The target was a nucleoside diphosphate sugar epimerase from the Fusarium fujikuroi species complex, possibly a single domain of it.

Target: MAAIEYFLIAGATGRQGGATVDALLTHPDIKIKPKQVYALTRQASGSGAVKLREKYGDINIVAGDLSNPEAILQQLDKTILPKTGIFLAQAHGPTEVSDAKGLIDSAARNGIPYFVYSSVDRGGRELSDKDPSYCKTFSDKFLIEKHLIDTCSNSKMDYTILRPTWFADNAWWGFLG

Starting minibinder: NEVTVKLPNGVIATISSDDGEDPLESPRIVTVRFAADDPDASTGELAADFPLAPRGKSKPERV

The predicted pose of the binder on its target:
């Protein structure tokens, strides 16, 4: 597997993806320069992009929408794509599955060697029987996990799926009731 | 196999892998439990330290 030198963060203006960008660039044990990070934002001149440049300087802003993932990846130099890792952290939404599948497919086609997907631990399934929107959220993430695994099994792209557990230590305490 | 690590901000995370291997060395499907007030931020921080950082350069501190 090729060494990962560049980092495309999809969800970079959200709480999770923003923490990833911040950790890559500020943690003392991680020696990553801003030019190695590509932060996906919806608008090049939007408040998210402005804040990222103010905080991190030479960070690369990638403006785009996951409805067109090829256009996103084409903003990276073709020579760095084989050294680029992708991190996807999504907000819930009606296009969550199609957006993620599209990015996964595009990444595999463009020679991305490594894809990290932020999912959720399925221990919350017992709670999903009480909240239909909660059930759909976990179902969507499961479909995305399956697609990522299937895609990587048929390509050179490797993956890691992170499943944070939300039972004991988060805003879901009311769910455990 | 389960590993407990400390993130740079002091948050403790327990990491287990679905394949029985050391989750820091063979990262496929990784379940993470945090003792933290902000699991979203902690997940993002872990992602940078563990699966995204250049392999062989940086790993979370085991406790």
């Amino acid at each position: 597997m090729a060494a990962i030198e560049y980092f495309l963060i999809a969800g970079a203006t959200g709480r999770q993806g923003g923490a990833t960008v911040d950790a890559l660039l500020t943690h003392p044990d991680i020696k990553i320069k801003p030019k190695q990070v590509y932060a996906l934002t919806r608008q090049a001149s939007g408040s998210g992009a402005v804040k990222l440049r103010e905080k991190y300087g030479d960070i690369n802003i990638v403006a785009g929408d996951l409805s067109n993932p090829e256009a996103i990846l084409q903003q990276l130099d073709k020579t760095i794509l084989p050294k680029t890792g992708i991190f996807l952290a999504q907000a819930h939404g009606p296009t969550e599955v199609s957006d993620a599948k599209g990015l996964i497919d595009s990444a595999a086609r463009n020679g991305i060697p490594y894809f990290v997907y932020s999912s959720v631990d399925r221990g919350g399934r017992e709670l999903s029987d009480k909240d239909p929107s909660y059930c759909k959220t976990f179902s969507d993430k499961f479909l995305i996990e399956k697609h990522l695994i299937d895609t990587c099994s048929n390509s050179k792209m490797d993956y890691t799926i992170l499943r944070p557990t939300w039972f004991a230590d988060n805003a879901w305490w009311g769910f455990l009731g | 196999n389960e590993v407990t690590v400390k993130l740079p901000n002091g948050v403790i995370a327990t990491i287990s892998s679905d394949d029985g291997e050391d989750p820091l060395e063979s990262p496929r499907i990784v379940t993470v439990r945090f003792a933290a007030d902000d699991p979203d931020a902690s997940t993002g921080e872990l992602a940078a330290d563990f699966p995204l950082a250049p392999r062989g350069k940086s790993k979370p501190e085991r406790v």

All structures and binding effects here are computed estimates, and none has been tested by experiment.

The first variant paired A35R with A36L, in a binder loop where both alanines only grazed target D169. It was predicted to be severely damaging and gave no reliable binding pose. The loop may have lacked room for one or both larger side chains.

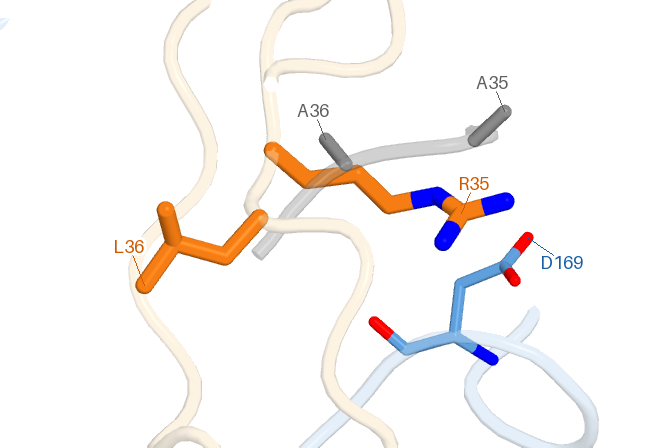
A35R and A36L near target D169, with the variant laid onto the earlier pose; old side chains are gray, new ones orange and target residues blue. Here and below, any dashes link polar atoms that lie close in one sampled model; some don't hold up in repeat predictions, and the text doesn't count them.

S58T added a methyl group to a loop serine that brushed target D29 and I30. The swap was predicted to be tolerated, without a gain, so the starting sequence remained the working design. T58 rested against target D29, but binder P51 and P54 lost contact with target L162 and F7, respectively, perhaps canceling any benefit.

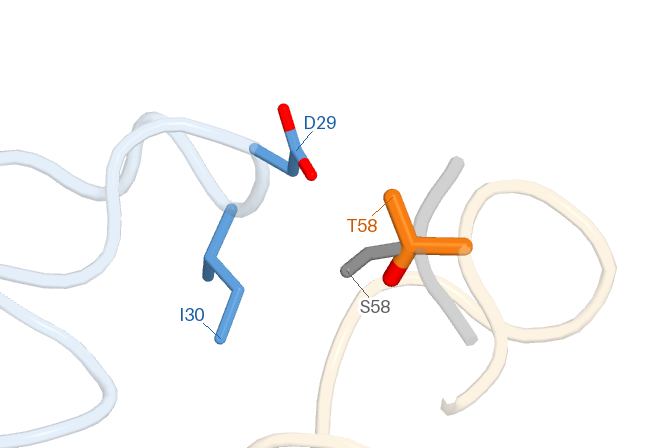
S58T beside target D29 and I30.

R33Q, P39M and F50V were tried together. R33, in the binder's third strand, lightly touched target T165 and D169. In the helix, P39 lay against target W166 and N170, while F50 had no consistent partner. The calculation disfavored this variant, and no dependable pose emerged. Losing a rigid proline that packed against tryptophan is a plausible cause, though the swaps were not separated.

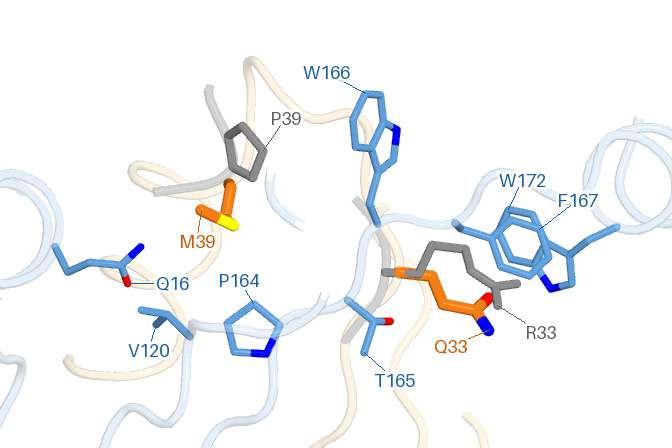
P39M and R33Q with target Q16, V120, P164 to F167 and W172.

Another variant combined E45Q and F50I in the helix, where E45 leaned on target A23 and H27 and F50 made no stable contact. It was predicted to be neutral and was not kept. Q45 only skimmed target A19 and A23, and I50 found no partner. Neither the charge at 45 nor the ring at 50 seemed essential.

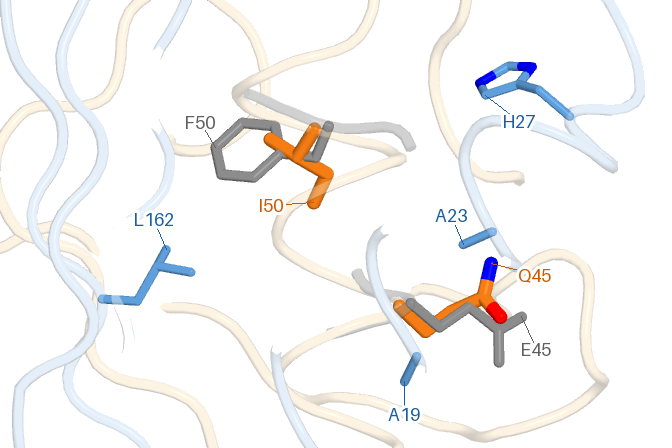
E45Q and F50I with target A19, A23, H27 and L162.

T31A, V32A and A48P altered both strand and helix. T31 packed against target D121, V32 formed backbone hydrogen bonds with target R163 and T165, and A48 sat against target T20, A23 and L24. The calculation strongly disfavored the combination and could not place it confidently. Alanine forms strands less readily than threonine or valine, and proline interrupts helical hydrogen bonding, so either binding element may have been distorted.

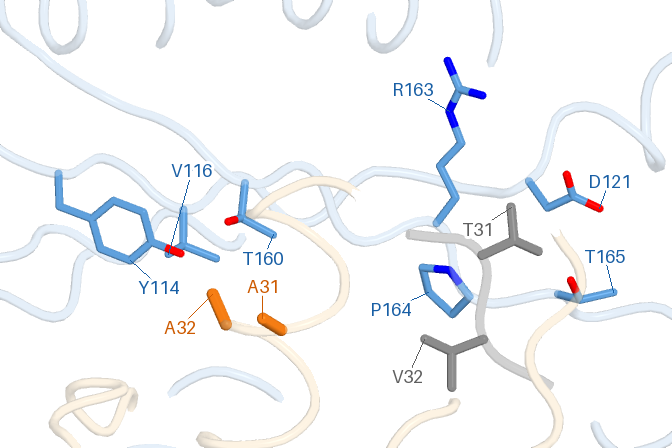
V32A and T31A, laid onto the earlier pose, with target residues including D121, R163 and T165.

R33K and A35Y revisited positions that made only glancing contacts, R33 with target T165 and D169 and A35 with D169. Predicted binding was essentially unchanged, and the working design stayed. K33 still grazed target T165, while Y35 had no lasting contact. Since tyrosine was accommodated, bulk at 35 alone probably did not explain the result of A35R with A36L.

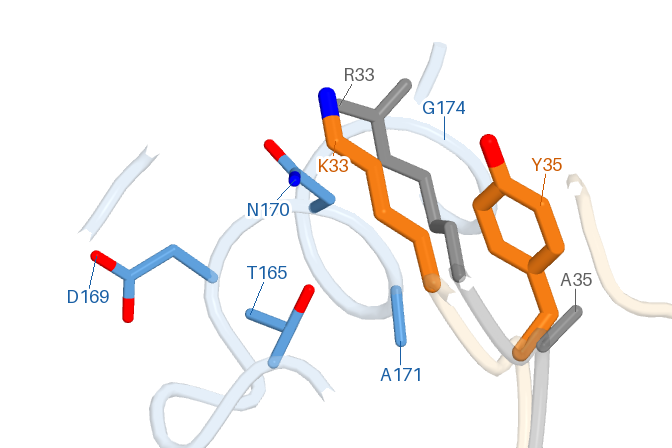
R33K and A35Y near target T165, D169, N170, A171 and G174.

P51F and P54A replaced two prolines in the helix. P51 touched target Y114, V116, T160 and L162, and P54 touched target F7 and I32. This variant was predicted to be advantageous and became the working design. The pose shifted, with F51 spreading across target F7, G85, I86, F87, Y114 and V116, and A54 meeting target Y114. Binder L52 gave up its contacts with F7, F87 and V116 on that patch. The aromatic ring probably filled this hydrophobic surface well, and removing the prolines may also have steadied the helix.

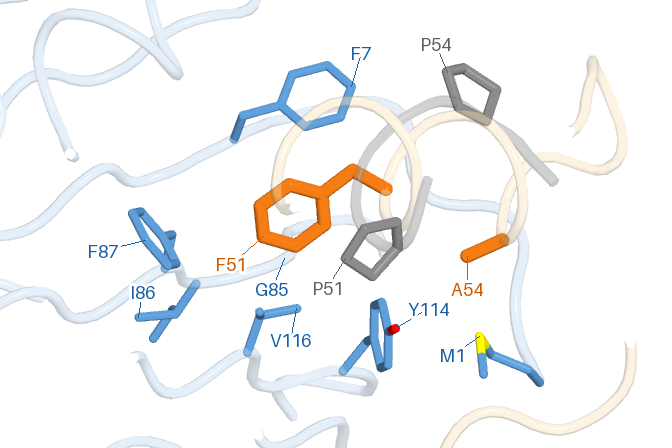
P51F and P54A with target M1, F7, G85 to F87, Y114 and V116.

D40Y and G44N enlarged two residues early in the helix. D40 packed against target R15 and Q16 and hydrogen-bonded to Q16, while the G44 backbone bonded to target T20. The pair was strongly disfavored by the calculation. In a shifted pose, Y40 bonded to the backbone of target F167 and A168, N44 lay against target Q16, and binder D38 lost its salt bridge to target R15. The added bulk may have pushed the helix out of its seat.

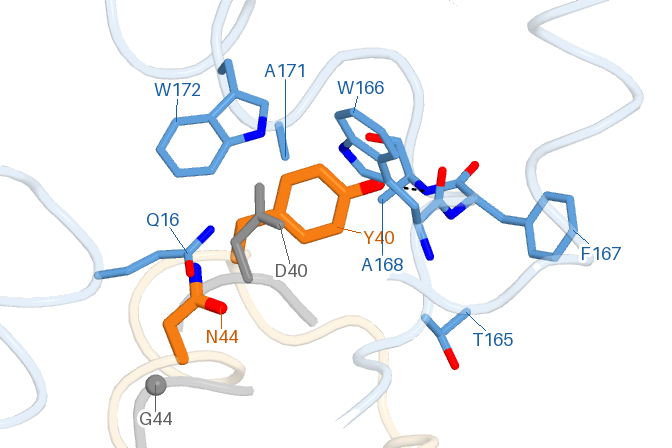
D40Y and G44N with target residues including Q16, F167 and A168, the old binder laid onto the new pose.

T31Y and A48M put larger side chains where T31 met target D121 and A48 met target T20, A23 and L24. They were predicted to be tolerated but were not carried forward. Y31 extended across target D121, G124, R125 and R163, hydrogen-bonding to R163, and M48 covered target A23, L24 and H27. This wider contact brought no computed gain, possibly because binder T43 and L52 lost packing elsewhere.

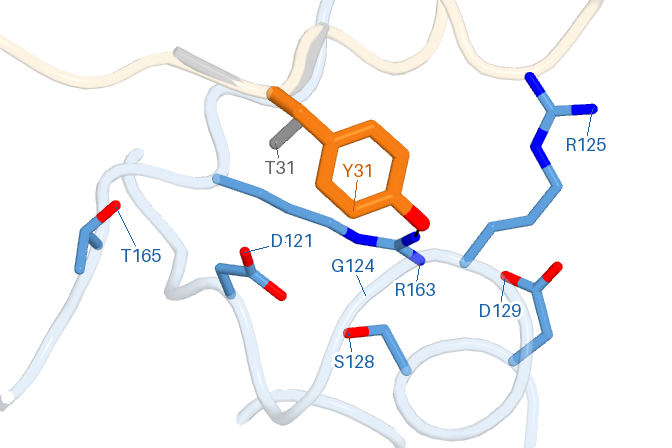
T31Y with target residues including D121, G124, R125 and R163.

P27Y came with F51W. The backbone of loop residue P27 bonded to target T160, and F51 occupied the hydrophobic patch around target F7 and F87. The variant was predicted to be damaging. Y27 kept the backbone bond and touched target M1, while W51 reached target I9 and L24 but left Y114. Binder G44 lost its bond to target T20. Tryptophan may have been too large to let the helix settle, although the loop change could also have contributed.

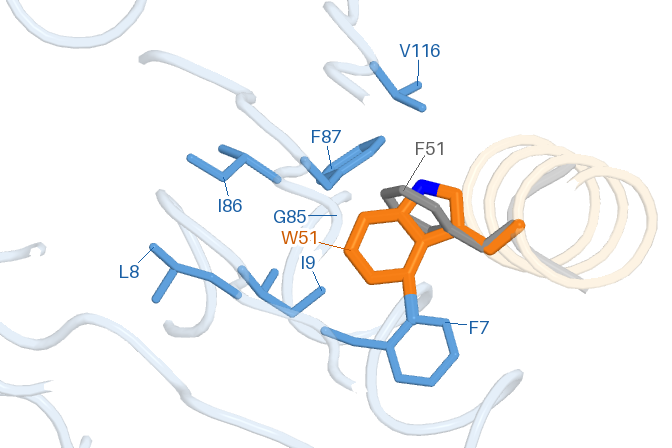
F51W with target F7, L8, I9, G85 to F87 and V116.

D40L, on its own, replaced the aspartate that lay against target R15 and Q16 and bonded to Q16. The calculation registered little difference, and aspartate was retained. L40 preserved the packing without the hydrogen bond, and binder R55 gained a salt bridge to target E5. Position 40 apparently did not require a charge.

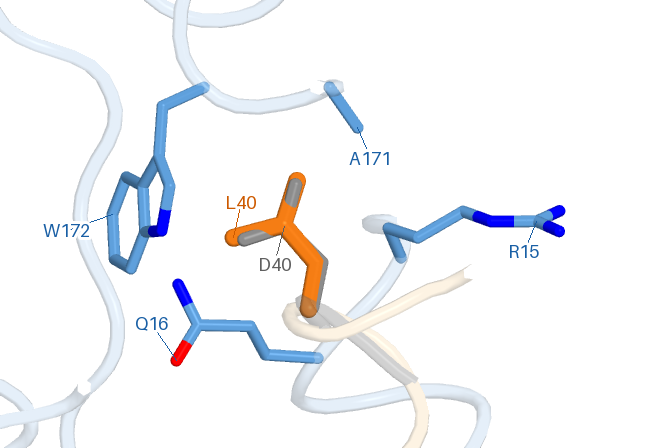
D40L with target R15, Q16, A171 and W172.

A48N and F51V changed the alanine facing target T20, A23 and L24 and the phenylalanine on the hydrophobic patch. The predicted damage was large. The pose moved, with N48 bonding to the backbone of target A23 and V51 touching only target Y114, V116 and T160. The bond from binder G44 to target T20 disappeared. Valine was probably too short to span the patch, and asparagine may have suited its largely nonpolar surroundings poorly.

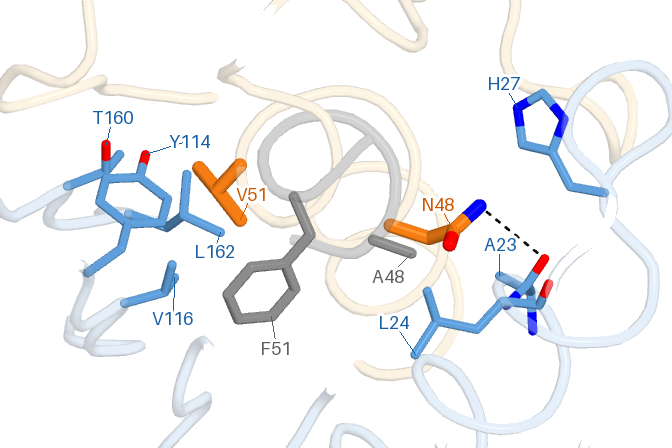
F51V and A48N with target A23, L24, H27, Y114, V116, T160 and L162.

D49E lengthened a helix side chain that had no steady target contact in the working design. The calculation favored this single swap, and it was adopted. E49 hydrogen-bonded to target H27, while binder R55 gained a salt bridge to target E5 and packing on F7. Aspartate had reached H27 in some other poses, so the extra methylene probably made that bond easier to form in this one. Glutamate also suits helices better.

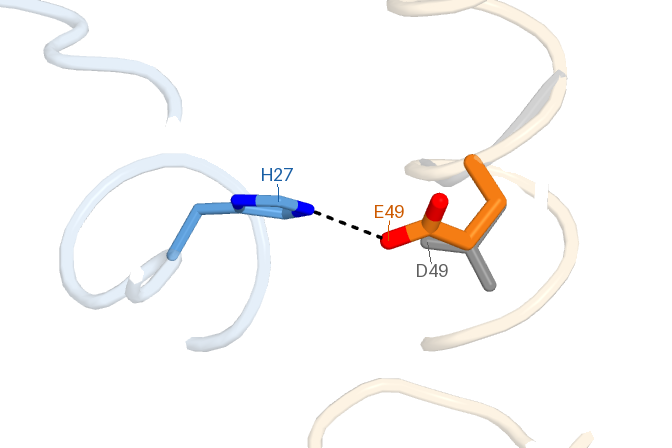
D49E beside target H27.

I29A, R55K and K59R were introduced together. I29, in the strand, packed against target I161 and R163. R55, in the helix, touched target I4 and F7, bonded to the I4 backbone and paired with target E5, while loop residue K59 had no regular partner. The variant was predicted to be advantageous and became the working design. A29 still touched target I161, K55 kept the salt bridge while packing against target I4 and I32, and R59 remained free. Binder S26 gained a hydrogen bond to target D158 as P27 lost its bond to target T160. These mixed changes did not clearly explain the gain or single out one swap.

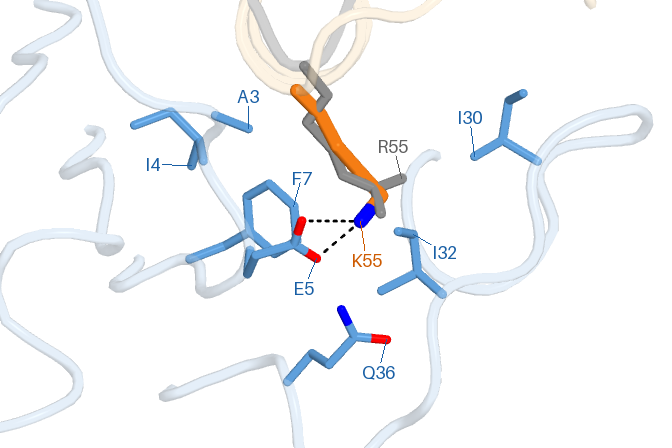
R55K with target residues including I4, E5, F7 and I32.

V32I, A48S and A54S each added a little size. V32 made backbone bonds with target R163 and T165, A48 touched target A23 and L24, and A54 touched target I4 and Y114. The set was heavily disfavored by the calculation. I32 kept the backbone bonds and added packing on target L162 and R163, and S48 bonded to the target L24 backbone. However, S54 lost target Y114, and binder G44 lost its bond to target T20. The serines may have weakened the helix or its nonpolar face, though isoleucine could not be excluded as a cause.

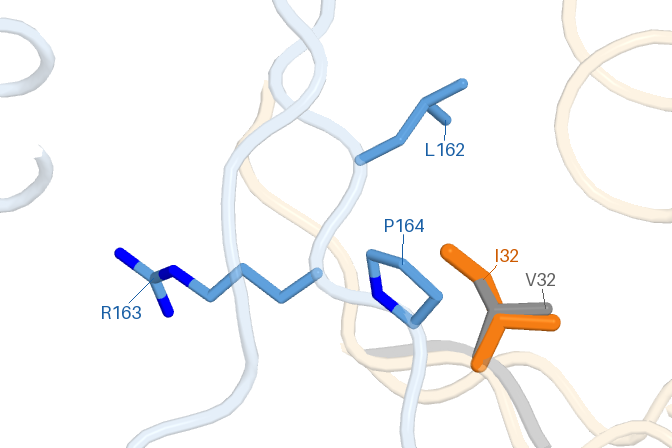
V32I with target L162, R163 and P164.

A41S and F50Y each added a hydroxyl in the helix. A41 barely reached target R15 and A19, and F50 by now packed against target T160 and L162. Both swaps together were predicted to be tolerated, leaving the working design unchanged. The contacts stayed the same, suggesting that neither hydroxyl found a useful partner.

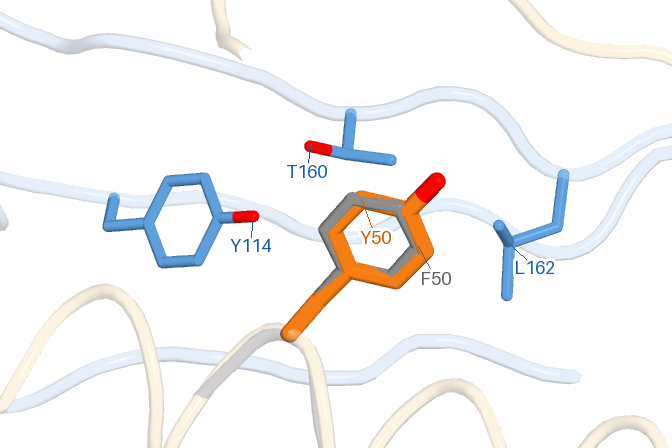
F50Y with target Y114, T160 and L162.

The best design carried I29A, D49E, P51F, P54A, R55K and K59R. It had a confidently modeled interface and was predicted to bind far better than the starting sequence.

Final minibinder: NEVTVKLPNGVIATISSDDGEDPLESPRAVTVRFAADDPDASTGELAAEFFLAAKGKSRPERV

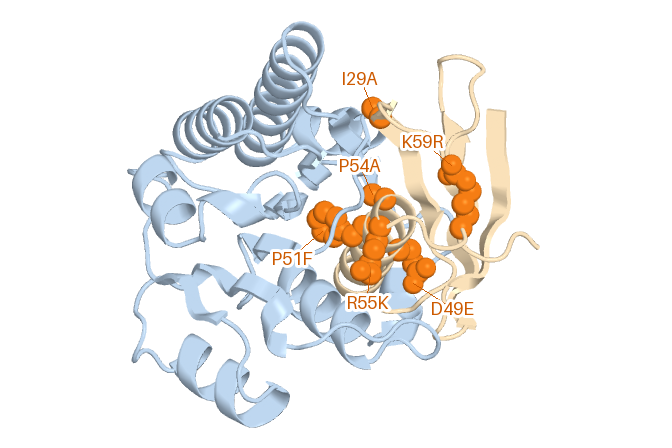
The final complex, with the target pale blue, the binder pale orange and side chains that differ from the start shown as orange spheres.

For this target, the predictions favor a strand and a helix working together. Binder residues 28 to 32 pair through their backbone with target Y159, I161, R163 and T165. Along the helix, the favored arrangement has phenylalanine at 51 on the hydrophobic patch around target F7, F87, Y114 and V116, glutamate at 49 reaching target H27, and alanines at 48 and 54. Leucine at 52 adds nonpolar packing, while an acid at 38 and a base at 55 complement target R15 and E5. Glycine at 44 appears worth keeping, since every modeled variant that lost its backbone bond to target T20 was disfavored.

The predictions argue against valine or tryptophan at 51, proline, asparagine or serine at 48, and added bulk at 44, although each was tested only alongside other swaps. Positions 31, 40, 50 and 58 accepted some substitutions without a computed benefit, and extra contacts were no guarantee of better predicted binding.